Biochemist: Which surface of the target, a bacterial HPt domain-containing protein, does this antibody Fv cover?

Target: MITVDKLNTFGANTAEGLARCFGNEALYLKLVATIPGEGNFDKLKDSIAAKDKKNAFEAAHALKGVLGNLSLTPIYTPVAEITELLRSETDMDYKSLLGTILEKKDELSRLCAD

Starting Fv: VH: EVQLVQSGAEVKKPGASVKVSCKASGYTFTNHYLYWVRQAPGQGLEWIGEIFYKDGKANFNEKFKSRATLTVDTSTSTAYLELSSLRSEDTAVYYCARENEEDYWGQGTLVTVSS VL: DIQMTQSPSSLSASVGDRVTITCKASQNVILFVAWFQQKPGKAPKGLIYSAGFLFSGVPSRFSGSGSGTDFTLTISSLQPEDFATYYCQQYFDFKYTFGQGTKVEIK

Predicted complex (target, then binder):
Amino acid sequence: MITVDKLNTFGANTAEGLARCFGNEALYLKLVATIPGEGNFDKLKDSIAAKDKKNAFEAAHALKGVLGNLSLTPIYTPVAEITELLRSETDMDYKSLLGTILEKKDELSRLCAD
Amino acid sequence: EVQLVQSGAEVKKPGASVKVSCKASGYTFTNHYLYWVRQAPGQGLEWIGEIFYKDGKANFNEKFKSRATLTVDTSTSTAYLELSSLRSEDTAVYYCARENEEDYWGQGTLVTVSS
Amino acid sequence: DIQMTQSPSSLSASVGDRVTITCKASQNVILFVAWFQQKPGKAPKGLIYSAGFLFSGVPSRFSGSGSGTDFTLTISSLQPEDFATYYCQQYFDFKYTFGQGTKVEIK
């Protein structure tokens, strides 16, 4: 079961995340536990593989919103970066940044698994 | 008892600036957002922006981003909204509020902008 | 910006009636919706946060439901003190928006 202490060790700003959930710890932890299963991670991966920058942007932007509200900083930061690069349709190799995003999501997944 | 106490009413001319304070009392430092909302006469609520006490980071409604500044002074538990380049459309009651399941709002500060 | 559209814009009801107010978000906001009550000349008062959780001290006749784009505030048995304007608010993406308000008048 995920805890505030484990999230702090992961690098989340739990003070900010709890504040956005009106101080309701049970709600915050419940929402965080849904993040590893968020379908937009797969959509982002698939869209980047297909070189579909518009669909990749939509997935990244949706992830940025939910990750920001939960202050999951280690995942949020690279997602925010890739979102801005995709918004401008920057011509680059996105695989390294995507790899960072997925590694951090997998780390959170392991913390949520008890 | 937690209270948010705002500074008094202001009358300003177009082009001036106003700075509204919001002092928290009745508690020690806690981690939460303080946000600002305004309400023009006869109108609904409009979010201006928010600030997190811990790090002073602010988020703004794009409409206000170029003219609004949010700050906090943690030593006095006081937050500030500064709005520059005032127009008659900025005439409103300005509220601060704390984002918490224990709901707290300031009493409101009337800012009147008239030539 | 995410638009929040309330229905109806106003209503009249009798004490004891069940009142329902709806709010539709222009995009998915998950559960990040709050409901506020405001009486003339007073600051707003929080009723519901995160779609269905009561703020402290709010009477249990108030309830909220919904997720995604469609949200509902319900007053199960309207009381004379519930005459007010009600606002929904989304707080999903760091830039909060309010609905336009619903005025509830008691007959």
């Amino acid at each position: 079961m995920i805890t505030v202490d484990k999230l702090n060790t992961f690098g989340a700003n739990t003070a900010e995340g709890l504040a956005r959930c009106f101080g309701n710890e049970a709600l915050y932890l419940k929402l965080v536990a849904t993040i590893p299963g968020e379908g937009n991670f797969d959509k982002l991966k698939d869209s980047i593989a297909a070189k579909d920058k518009k669909n990749a942007f939509e997935a990244a932007h949706a992830l940025k919103g939910v990750l920001g509200n939960l202050s999951l900083t280690p995942i949020y930061t690279p997602v925010a970066e890739i979102t801005e690069l995709l918004r401008s349709e920057t011509d680059m190799d996105y695989k390294s940044l995507l790899g960072t995003i997925l590694e951090k999501k997998d780390e959170l997944s392991r913390l949520c698994a008890d | 008892e937690v209270q948010l106490v705002q500074s008094g009413a202001e009358v300003k001319k177009p082009g001036a600036s106003v700075k509204v304070s919001c002092k928290a009392s009745g508690y020690t430092f806690t981690n939460h957002y303080l946000y600002w909302v305004r309400q023009a006469p006869g109108q609904g609520l409009e979010w201006i922006g928010e600030i997190f006490y811990k790090d002073g980071k602010a988020n703004f409604n794009e409409k206000f981003k170029s003219r609004a500044t949010l700050t906090v002074d943690t030593s006095t538990s006081t937050a500030y909204l500064e709005l520059s380049s005032l127009r008659s459309e900025d005439t409103a009651v300005y509220y601060c509020a704390r984002e918490n399941e224990e709901d707290y709002w300031g009493q409101g500060t009337l800012v009147t902008v008239s030539s | 910006d995410i638009q929040m559209t309330q229905s109806p814009s106003s209503l009249s009801a009798s004490v004891g009636d069940r009142v329902t107010i709806t709010c539709k978000a222009s995009q998915n906001v998950i559960l990040f919706v709050a409901w506020f009550q405001q009486k003339p000349g007073k600051a707003p008062k929080g009723l519901i946060y995160s779609a269905g959780f009561l703020f402290s001290g709010v009477p249990s006749r108030f309830s909220g439901s919904g997720s995604g784009t469609d949200f509902t505030l319900t007053i199960s048995s309207l009381q004379p003190e519930d005459f007010a304007t009600y606002y929904c608010q989304q707080y999903f993406d760091f830039k909060y928006t309010f609905g336009q308000g619903t005025k509830v008048e008691i007959k």

Structural biologist: It covers a mostly helical face, from the target's Ala15 to Leu31, including a loop bearing Phe22, and across to the helix carrying Gly65 and Asn69. Every structure and binding outcome here is computed, not measured. Numbering runs sequentially along each chain.

Biochemist: Step one is heavy-chain p.Asn100Gly/light-chain p.Phe94Gly. The asparagine grazes the target's Phe22, and the phenylalanine lies against its Arg20 and Gly68. Is this an upgrade?

Structural biologist: Yes, a predicted upgrade, and it becomes the incumbent, our best so far. Light-chain Gly94 hydrogen-bonds through its backbone to the target's Asn69, and neighbouring Asp93 gains a salt bridge to the target's Lys64. Removing the ring may let the loop settle, though either mutation could be responsible.

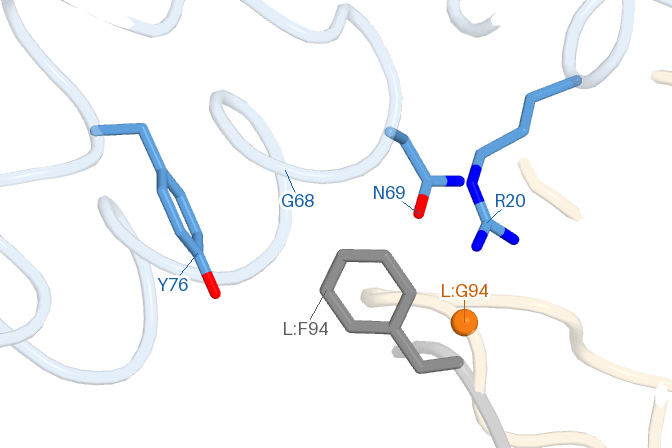
Light-chain p.Phe94Gly near the target's Arg20, Gly68 and Asn69, with the old side chain gray, the new orange and target residues blue. The close-ups each come from a single predicted structure, whose polar contacts are dashed; the description keeps to bonds found in a majority of the models.

Biochemist: Light-chain Ile30 rests on the target's Val66. With p.Ile30Tyr, does the binder become less sticky?

Structural biologist: No, it is predicted to be far stickier, and this is the new incumbent. Tyrosine keeps that contact and hydrogen-bonds to the target's Glu38 and Asn40. Its ring probably covers the nonpolar patch while its hydroxyl reaches partners that isoleucine cannot use.

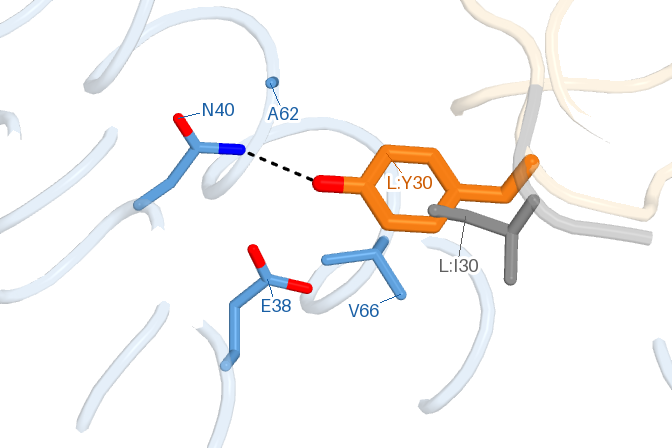
Light-chain p.Ile30Tyr with the target's Glu38, Asn40 and Val66.

Biochemist: Heavy-chain Glu99 touches the target's Ala19 and Phe22. Is p.Glu99Arg harmful or helpful?

Structural biologist: Neither; it is modelled as roughly neutral and is not kept. Arginine still meets Phe22, and heavy-chain Lys57 pairs with the target's Glu16. Charge at 99 seems to matter little.

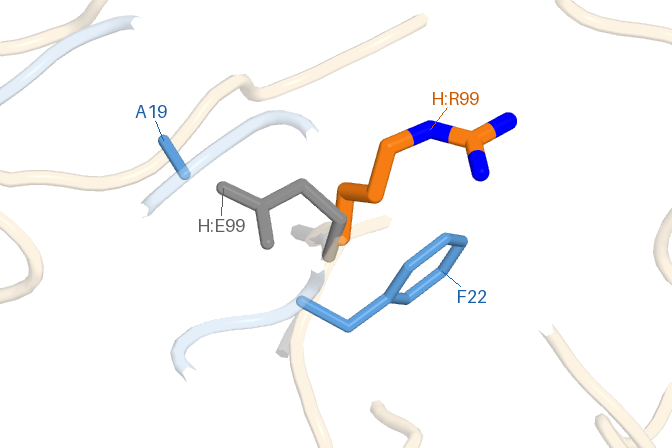
Heavy-chain p.Glu99Arg beside the target's Ala19 and Phe22.

Biochemist: Next comes heavy-chain p.Tyr33Arg/p.Glu101Leu with light-chain p.Leu31Ile/p.Phe32Lys. On the target, the heavy-chain pair contacts Ala19, Arg20, Phe22 and Asn24, and the light-chain pair Leu31, Val66 and Asn69. An upgrade?

Structural biologist: No, a large predicted downgrade, with no reliable binding arrangement. Arginine beside the target's Arg20 and lysine on a nonpolar patch are both plausible culprits.

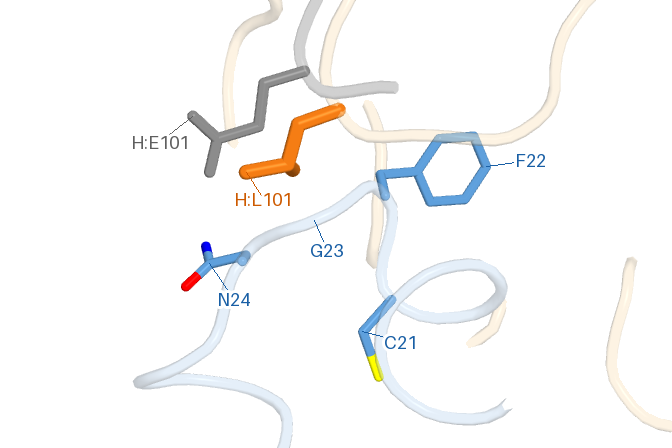
Heavy-chain p.Glu101Leu overlaid on the incumbent's pose, near the target's Phe22 and Asn24.

Biochemist: Heavy-chain Glu101 shares a backbone hydrogen bond with the target's Phe22 and touches its Asn24. Does p.Glu101Gln reduce stickiness?

Structural biologist: No, it computes as about equally sticky, so the incumbent stays. Both contacts survive, and apparently neither needs the charge.

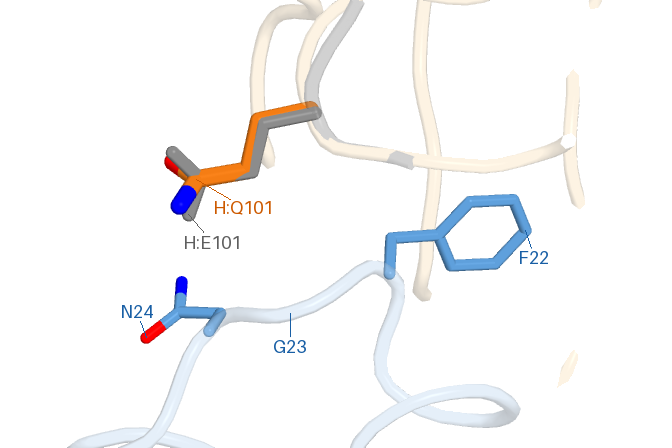
Heavy-chain p.Glu101Gln along the target's Phe22, Gly23 and Asn24.

Biochemist: Take light-chain p.Tyr30Phe/p.Leu31Val/p.Tyr49Leu/p.Asp93Glu. In order, the originals engage the target's Glu38 and Asn40, its Leu31, its Phe22 and Asn24, and its Lys64. Harmful or helpful?

Structural biologist: Very harmful, by prediction. The hydrogen bonds to Glu38, Asn40 and Asn24 vanish with the hydroxyls, and glutamate misses Lys64. Nonpolar packing apparently cannot compensate, though the blame cannot be divided.

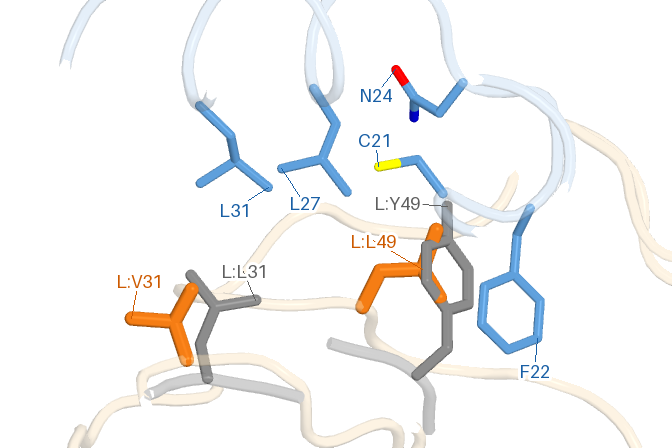
Light-chain p.Leu31Val/p.Tyr49Leu with the target's Phe22, Asn24, Leu27 and Leu31.

Biochemist: What about heavy-chain p.Tyr33Glu/light-chain p.Tyr49Ser? The first tyrosine sits on the target's Ala19 and Arg20, the second on its Phe22 and Asn24. An upgrade?

Structural biologist: No, a steep predicted downgrade, without a trustworthy pose. Glutamate could in principle pair with Arg20, but losing both rings may remove too much packing.

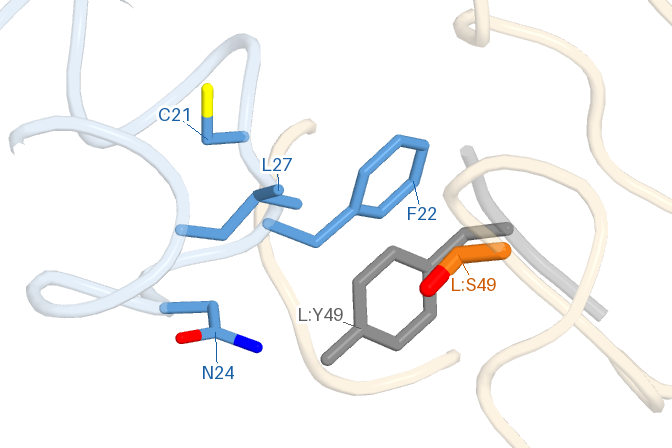
Light-chain p.Tyr49Ser overlaid on the incumbent's pose, near the target's Phe22, Asn24 and Leu27.

Biochemist: Light-chain p.Tyr30Val/p.Tyr49Met replaces the tyrosines bonded to the target's Glu38, Asn40 and Asn24. Less sticky?

Structural biologist: Yes, much less sticky in the model. Valine touches the target's Val66, and methionine its Phe22 and Leu27, but neither replaces the hydrogen bonds, which likely explains the drop.

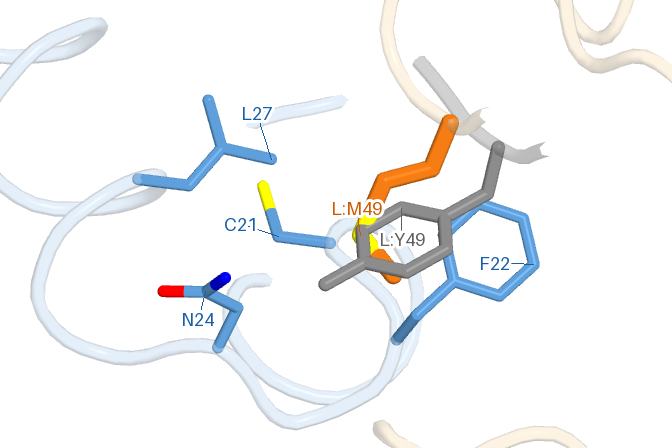
Light-chain p.Tyr49Met among the target's Phe22, Asn24 and Leu27.

Biochemist: Heavy-chain Gly100 only brushes the target's Phe22, and light-chain Gly94 its Arg20 and Asn69. How does the complex fare with heavy-chain p.Gly100Val/light-chain p.Gly94Tyr?

Structural biologist: The pair is predicted to be harmful. Tyrosine packs against the target's Arg20 and Gly68, but light-chain Asp93 loses its salt bridge. That bridge is also absent with phenylalanine at 94, so a ring may displace the loop, although valine could contribute.

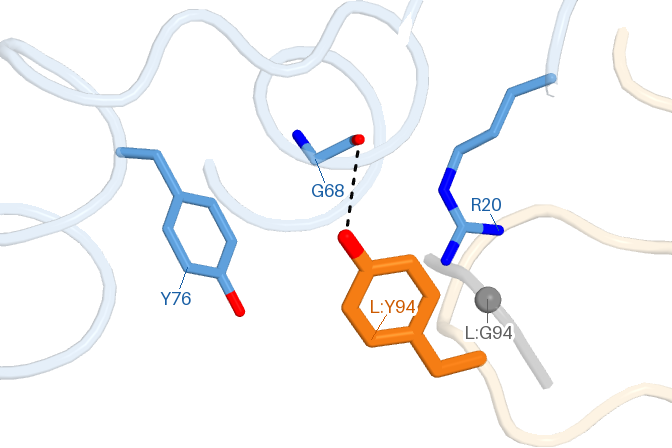
Light-chain p.Gly94Tyr with the target's Arg20, Gly68 and Tyr76.

Biochemist: Light-chain Phe32 nestles against the target's Leu31, Val66 and Asn69. Is p.Phe32Ser an upgrade?

Structural biologist: No, a severe computed downgrade: this mutation alone leaves no convincing pose. The ring probably anchors the interface, and serine is too small and polar to substitute.

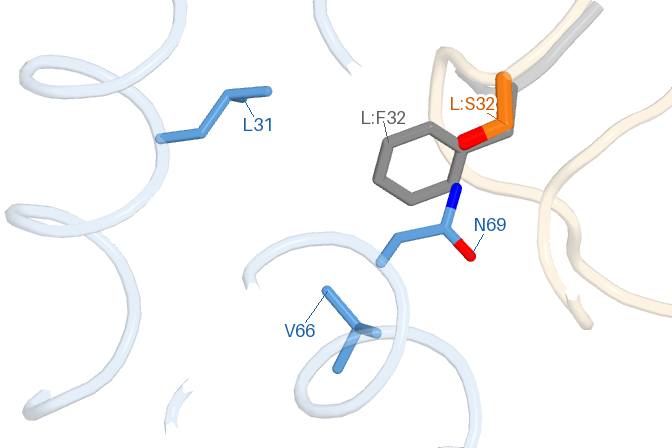
Light-chain p.Phe32Ser overlaid on the incumbent's pose, facing the target's Leu31, Val66 and Asn69.

Biochemist: Now heavy-chain p.Tyr33Ile/p.Glu99Arg/p.Glu101Gln with light-chain p.Leu31Val. The heavy-chain originals touch the target's Ala19, Arg20, Phe22 and Asn24, and the leucine its Leu31. Does the binder lose stickiness?

Structural biologist: No, it is predicted to be stickier, and all four mutations enter the incumbent. Isoleucine and valine preserve the packing, glutamine adds a hydrogen bond to the target's Gly23 backbone, and heavy-chain Lys57 pairs with its Glu16. The mutations at 99 and 101 are neutral alone, so the gain may come from the others or from the combination.

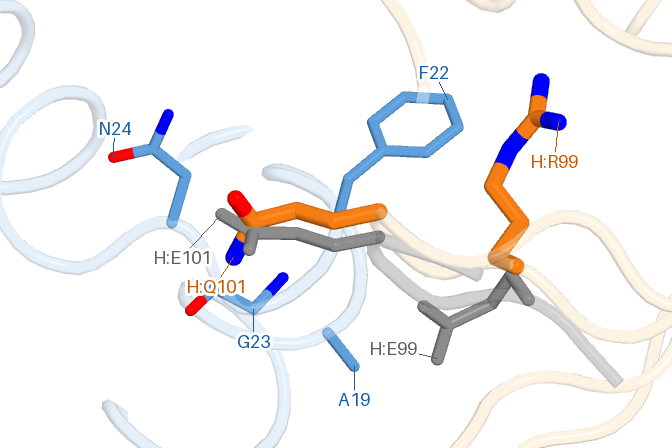
Heavy-chain p.Glu99Arg/p.Glu101Gln with the target's Ala19, Phe22, Gly23 and Asn24.

Biochemist: Light-chain Tyr30 bonds to the target's Glu38 and Asn40 and covers its Ala62 and Val66. Does p.Tyr30Trp harm or help?

Structural biologist: Neither, in the prediction, so tyrosine stays. Tryptophan keeps the packing and the Glu38 bond, suggesting that the Asn40 bond is dispensable.

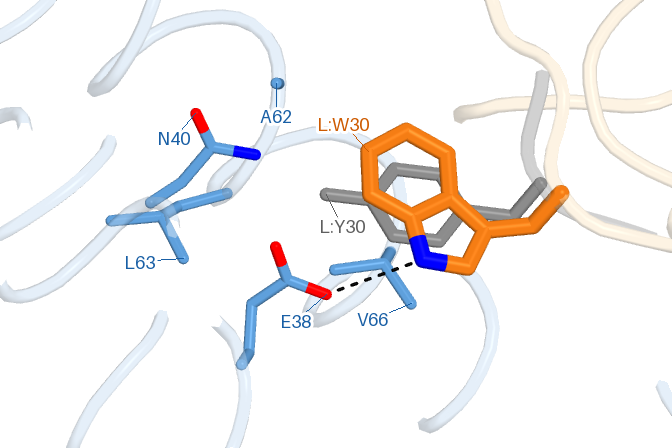
Light-chain p.Tyr30Trp with the target's Glu38, Asn40, Ala62 and Val66.

Biochemist: Heavy-chain Ile33 lies on the target's Ala19 and Arg20, while Gly100 skims its Phe22. Is p.Ile33Phe/p.Gly100Asp an upgrade?

Structural biologist: No, more of a predicted sidegrade, and it is not adopted. Phenylalanine also reaches the target's Glu16, while aspartate hardly engages. Both positions seem to have some latitude.

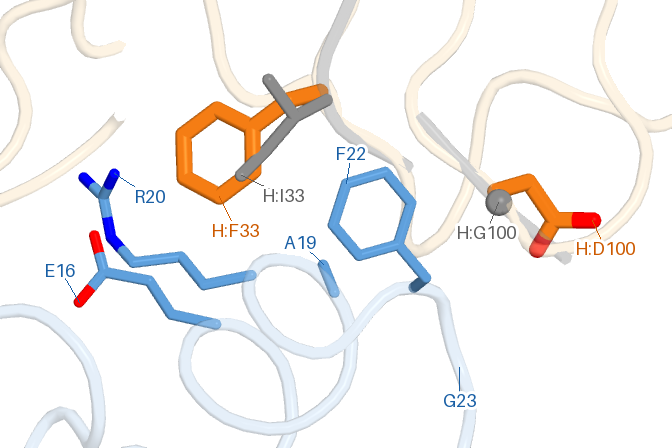
Heavy-chain p.Ile33Phe/p.Gly100Asp near the target's Glu16, Ala19, Arg20 and Phe22.

Biochemist: Consider light-chain p.Tyr30Asp/p.Phe32Leu/p.Phe53Val/p.Asp93Gly. The originals' target partners include Glu38, Leu31, Leu27 and Lys64, respectively. Less sticky?

Structural biologist: Yes, predicted stickiness falls sharply. Each of those contacts disappears, and aspartate brings a negative charge toward Glu38. The losses probably add up.

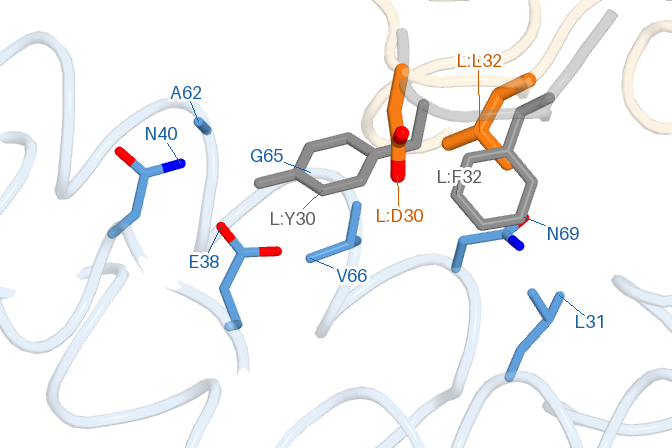
Light-chain p.Tyr30Asp/p.Phe32Leu with the target's Leu31, Glu38, Val66 and Asn69.

Biochemist: Heavy-chain Asp55 sits near the target's like-charged Glu16. Is p.Asp55Asn harmful or helpful?

Structural biologist: It is modelled as roughly neutral, leaving the incumbent unchanged. Asparagine makes no lasting contact, and heavy-chain Asn31 picks up the target's Ala15. Any repulsion was presumably mild.

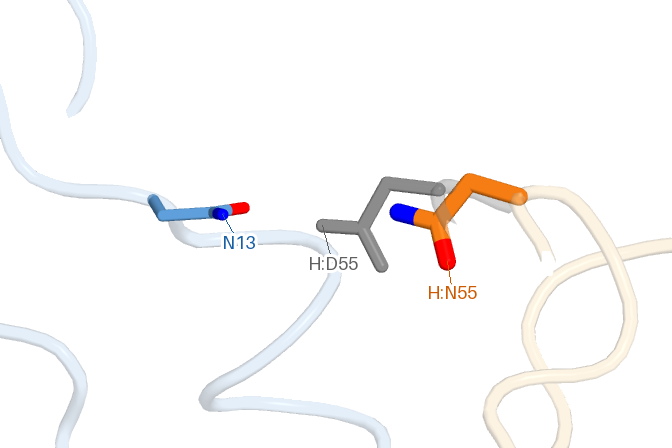
Heavy-chain p.Asp55Asn near the target's Asn13.

Biochemist: Then heavy-chain p.Arg99Ile/p.Gln101Leu with light-chain p.Phe32Thr/p.Tyr91Met. Phe32 occupies the target's Leu31 and Val66 patch, and the others surround its Phe22. An upgrade?

Structural biologist: No, a major predicted downgrade. Threonine leaves that patch, and hydrogen bonds to the target's Gly23 and Asn69 go, along with the Lys64 salt bridge. Given the serine result, position 32 is the leading suspect.

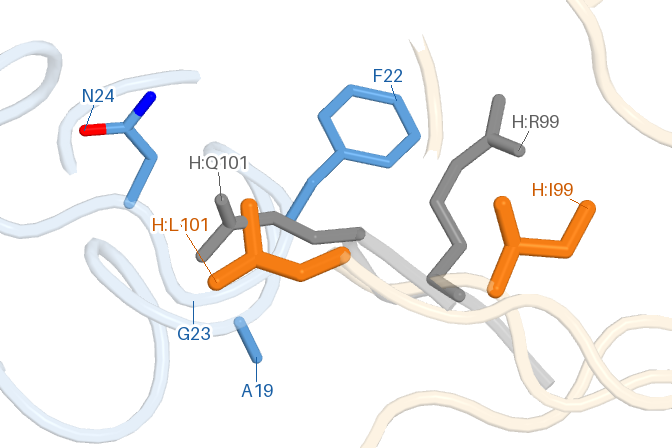
Heavy-chain p.Arg99Ile/p.Gln101Leu with the target's Ala19, Phe22, Gly23 and Asn24.

Biochemist: Heavy-chain Arg99 and light-chain Tyr91 both press on the target's Phe22, and the tyrosine's backbone bonds to its Asn69. With heavy-chain p.Arg99Leu/light-chain p.Tyr91His, is the binder less sticky?

Structural biologist: Yes, less sticky by prediction. Those contacts persist, but light-chain Asp93 loses the target's Lys64 and Gly65, and heavy-chain Gln101 packs less on Phe22. A subtle shift may be responsible; the contacts do not say which mutation causes it.

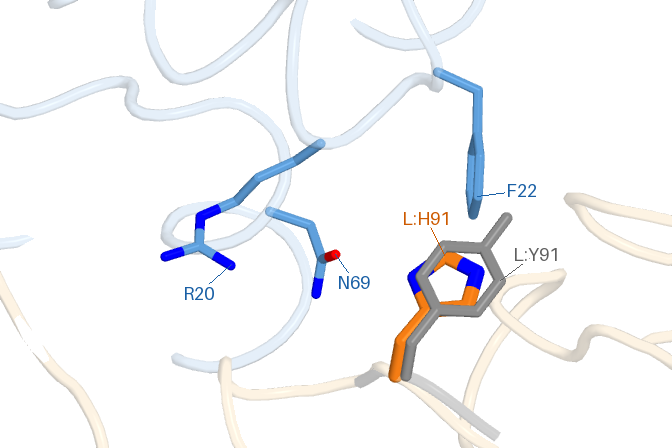
Light-chain p.Tyr91His with the target's Arg20, Phe22 and Asn69.

Biochemist: Which design comes out best?

Structural biologist: The incumbent from step eleven, predicted to bind far better than the start. It carries heavy-chain p.Tyr33Ile/p.Glu99Arg/p.Asn100Gly/p.Glu101Gln and light-chain p.Ile30Tyr/p.Leu31Val/p.Phe94Gly.

Final Fv: VH: EVQLVQSGAEVKKPGASVKVSCKASGYTFTNHILYWVRQAPGQGLEWIGEIFYKDGKANFNEKFKSRATLTVDTSTSTAYLELSSLRSEDTAVYYCARRGQEDYWGQGTLVTVSS VL: DIQMTQSPSSLSASVGDRVTITCKASQNVYVFVAWFQQKPGKAPKGLIYSAGFLFSGVPSRFSGSGSGTDFTLTISSLQPEDFATYYCQQYFDGKYTFGQGTKVEIK

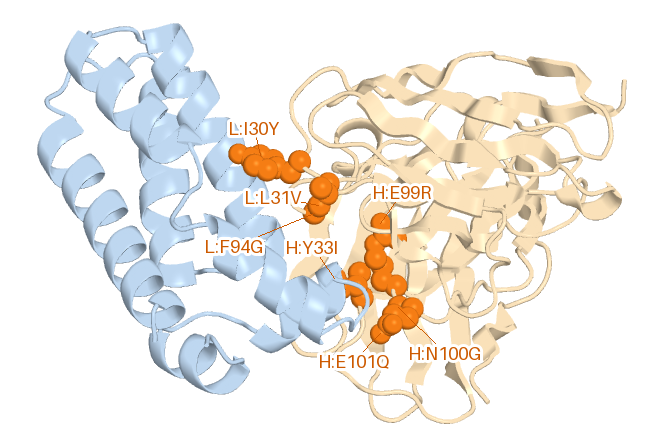
The final complex, with the target pale blue, the binder pale orange and side chains that differ from the start as orange spheres.

Biochemist: So what does this target want from a binder?

Structural biologist: The clearest predicted preferences are on the light chain: phenylalanine at 32 against the target's Leu31 and Val66, and tyrosine or tryptophan at 30, offering a ring and a hydrogen-bond donor to its Glu38. On evidence from combined mutations, the predictions also favor light-chain Tyr49 and Tyr91 around the target's Phe22, and Asp93 toward its Lys64 with glycine at 94.

The heavy chain looks more tolerant: isoleucine or an aromatic at 33, arginine or glutamate at 99, and glutamine or glutamate at 101, whose backbone holds the target's Phe22. Heavy-chain Glu50 and Lys57 pair with the target's Arg20 and Glu16, though neither is varied. The predictions disfavor shrinking light-chain Phe32 and, less certainly, stripping the hydrogen-bonding groups from light-chain 30 and 49, adding a ring at light-chain 94, or placing a charge at heavy-chain 33.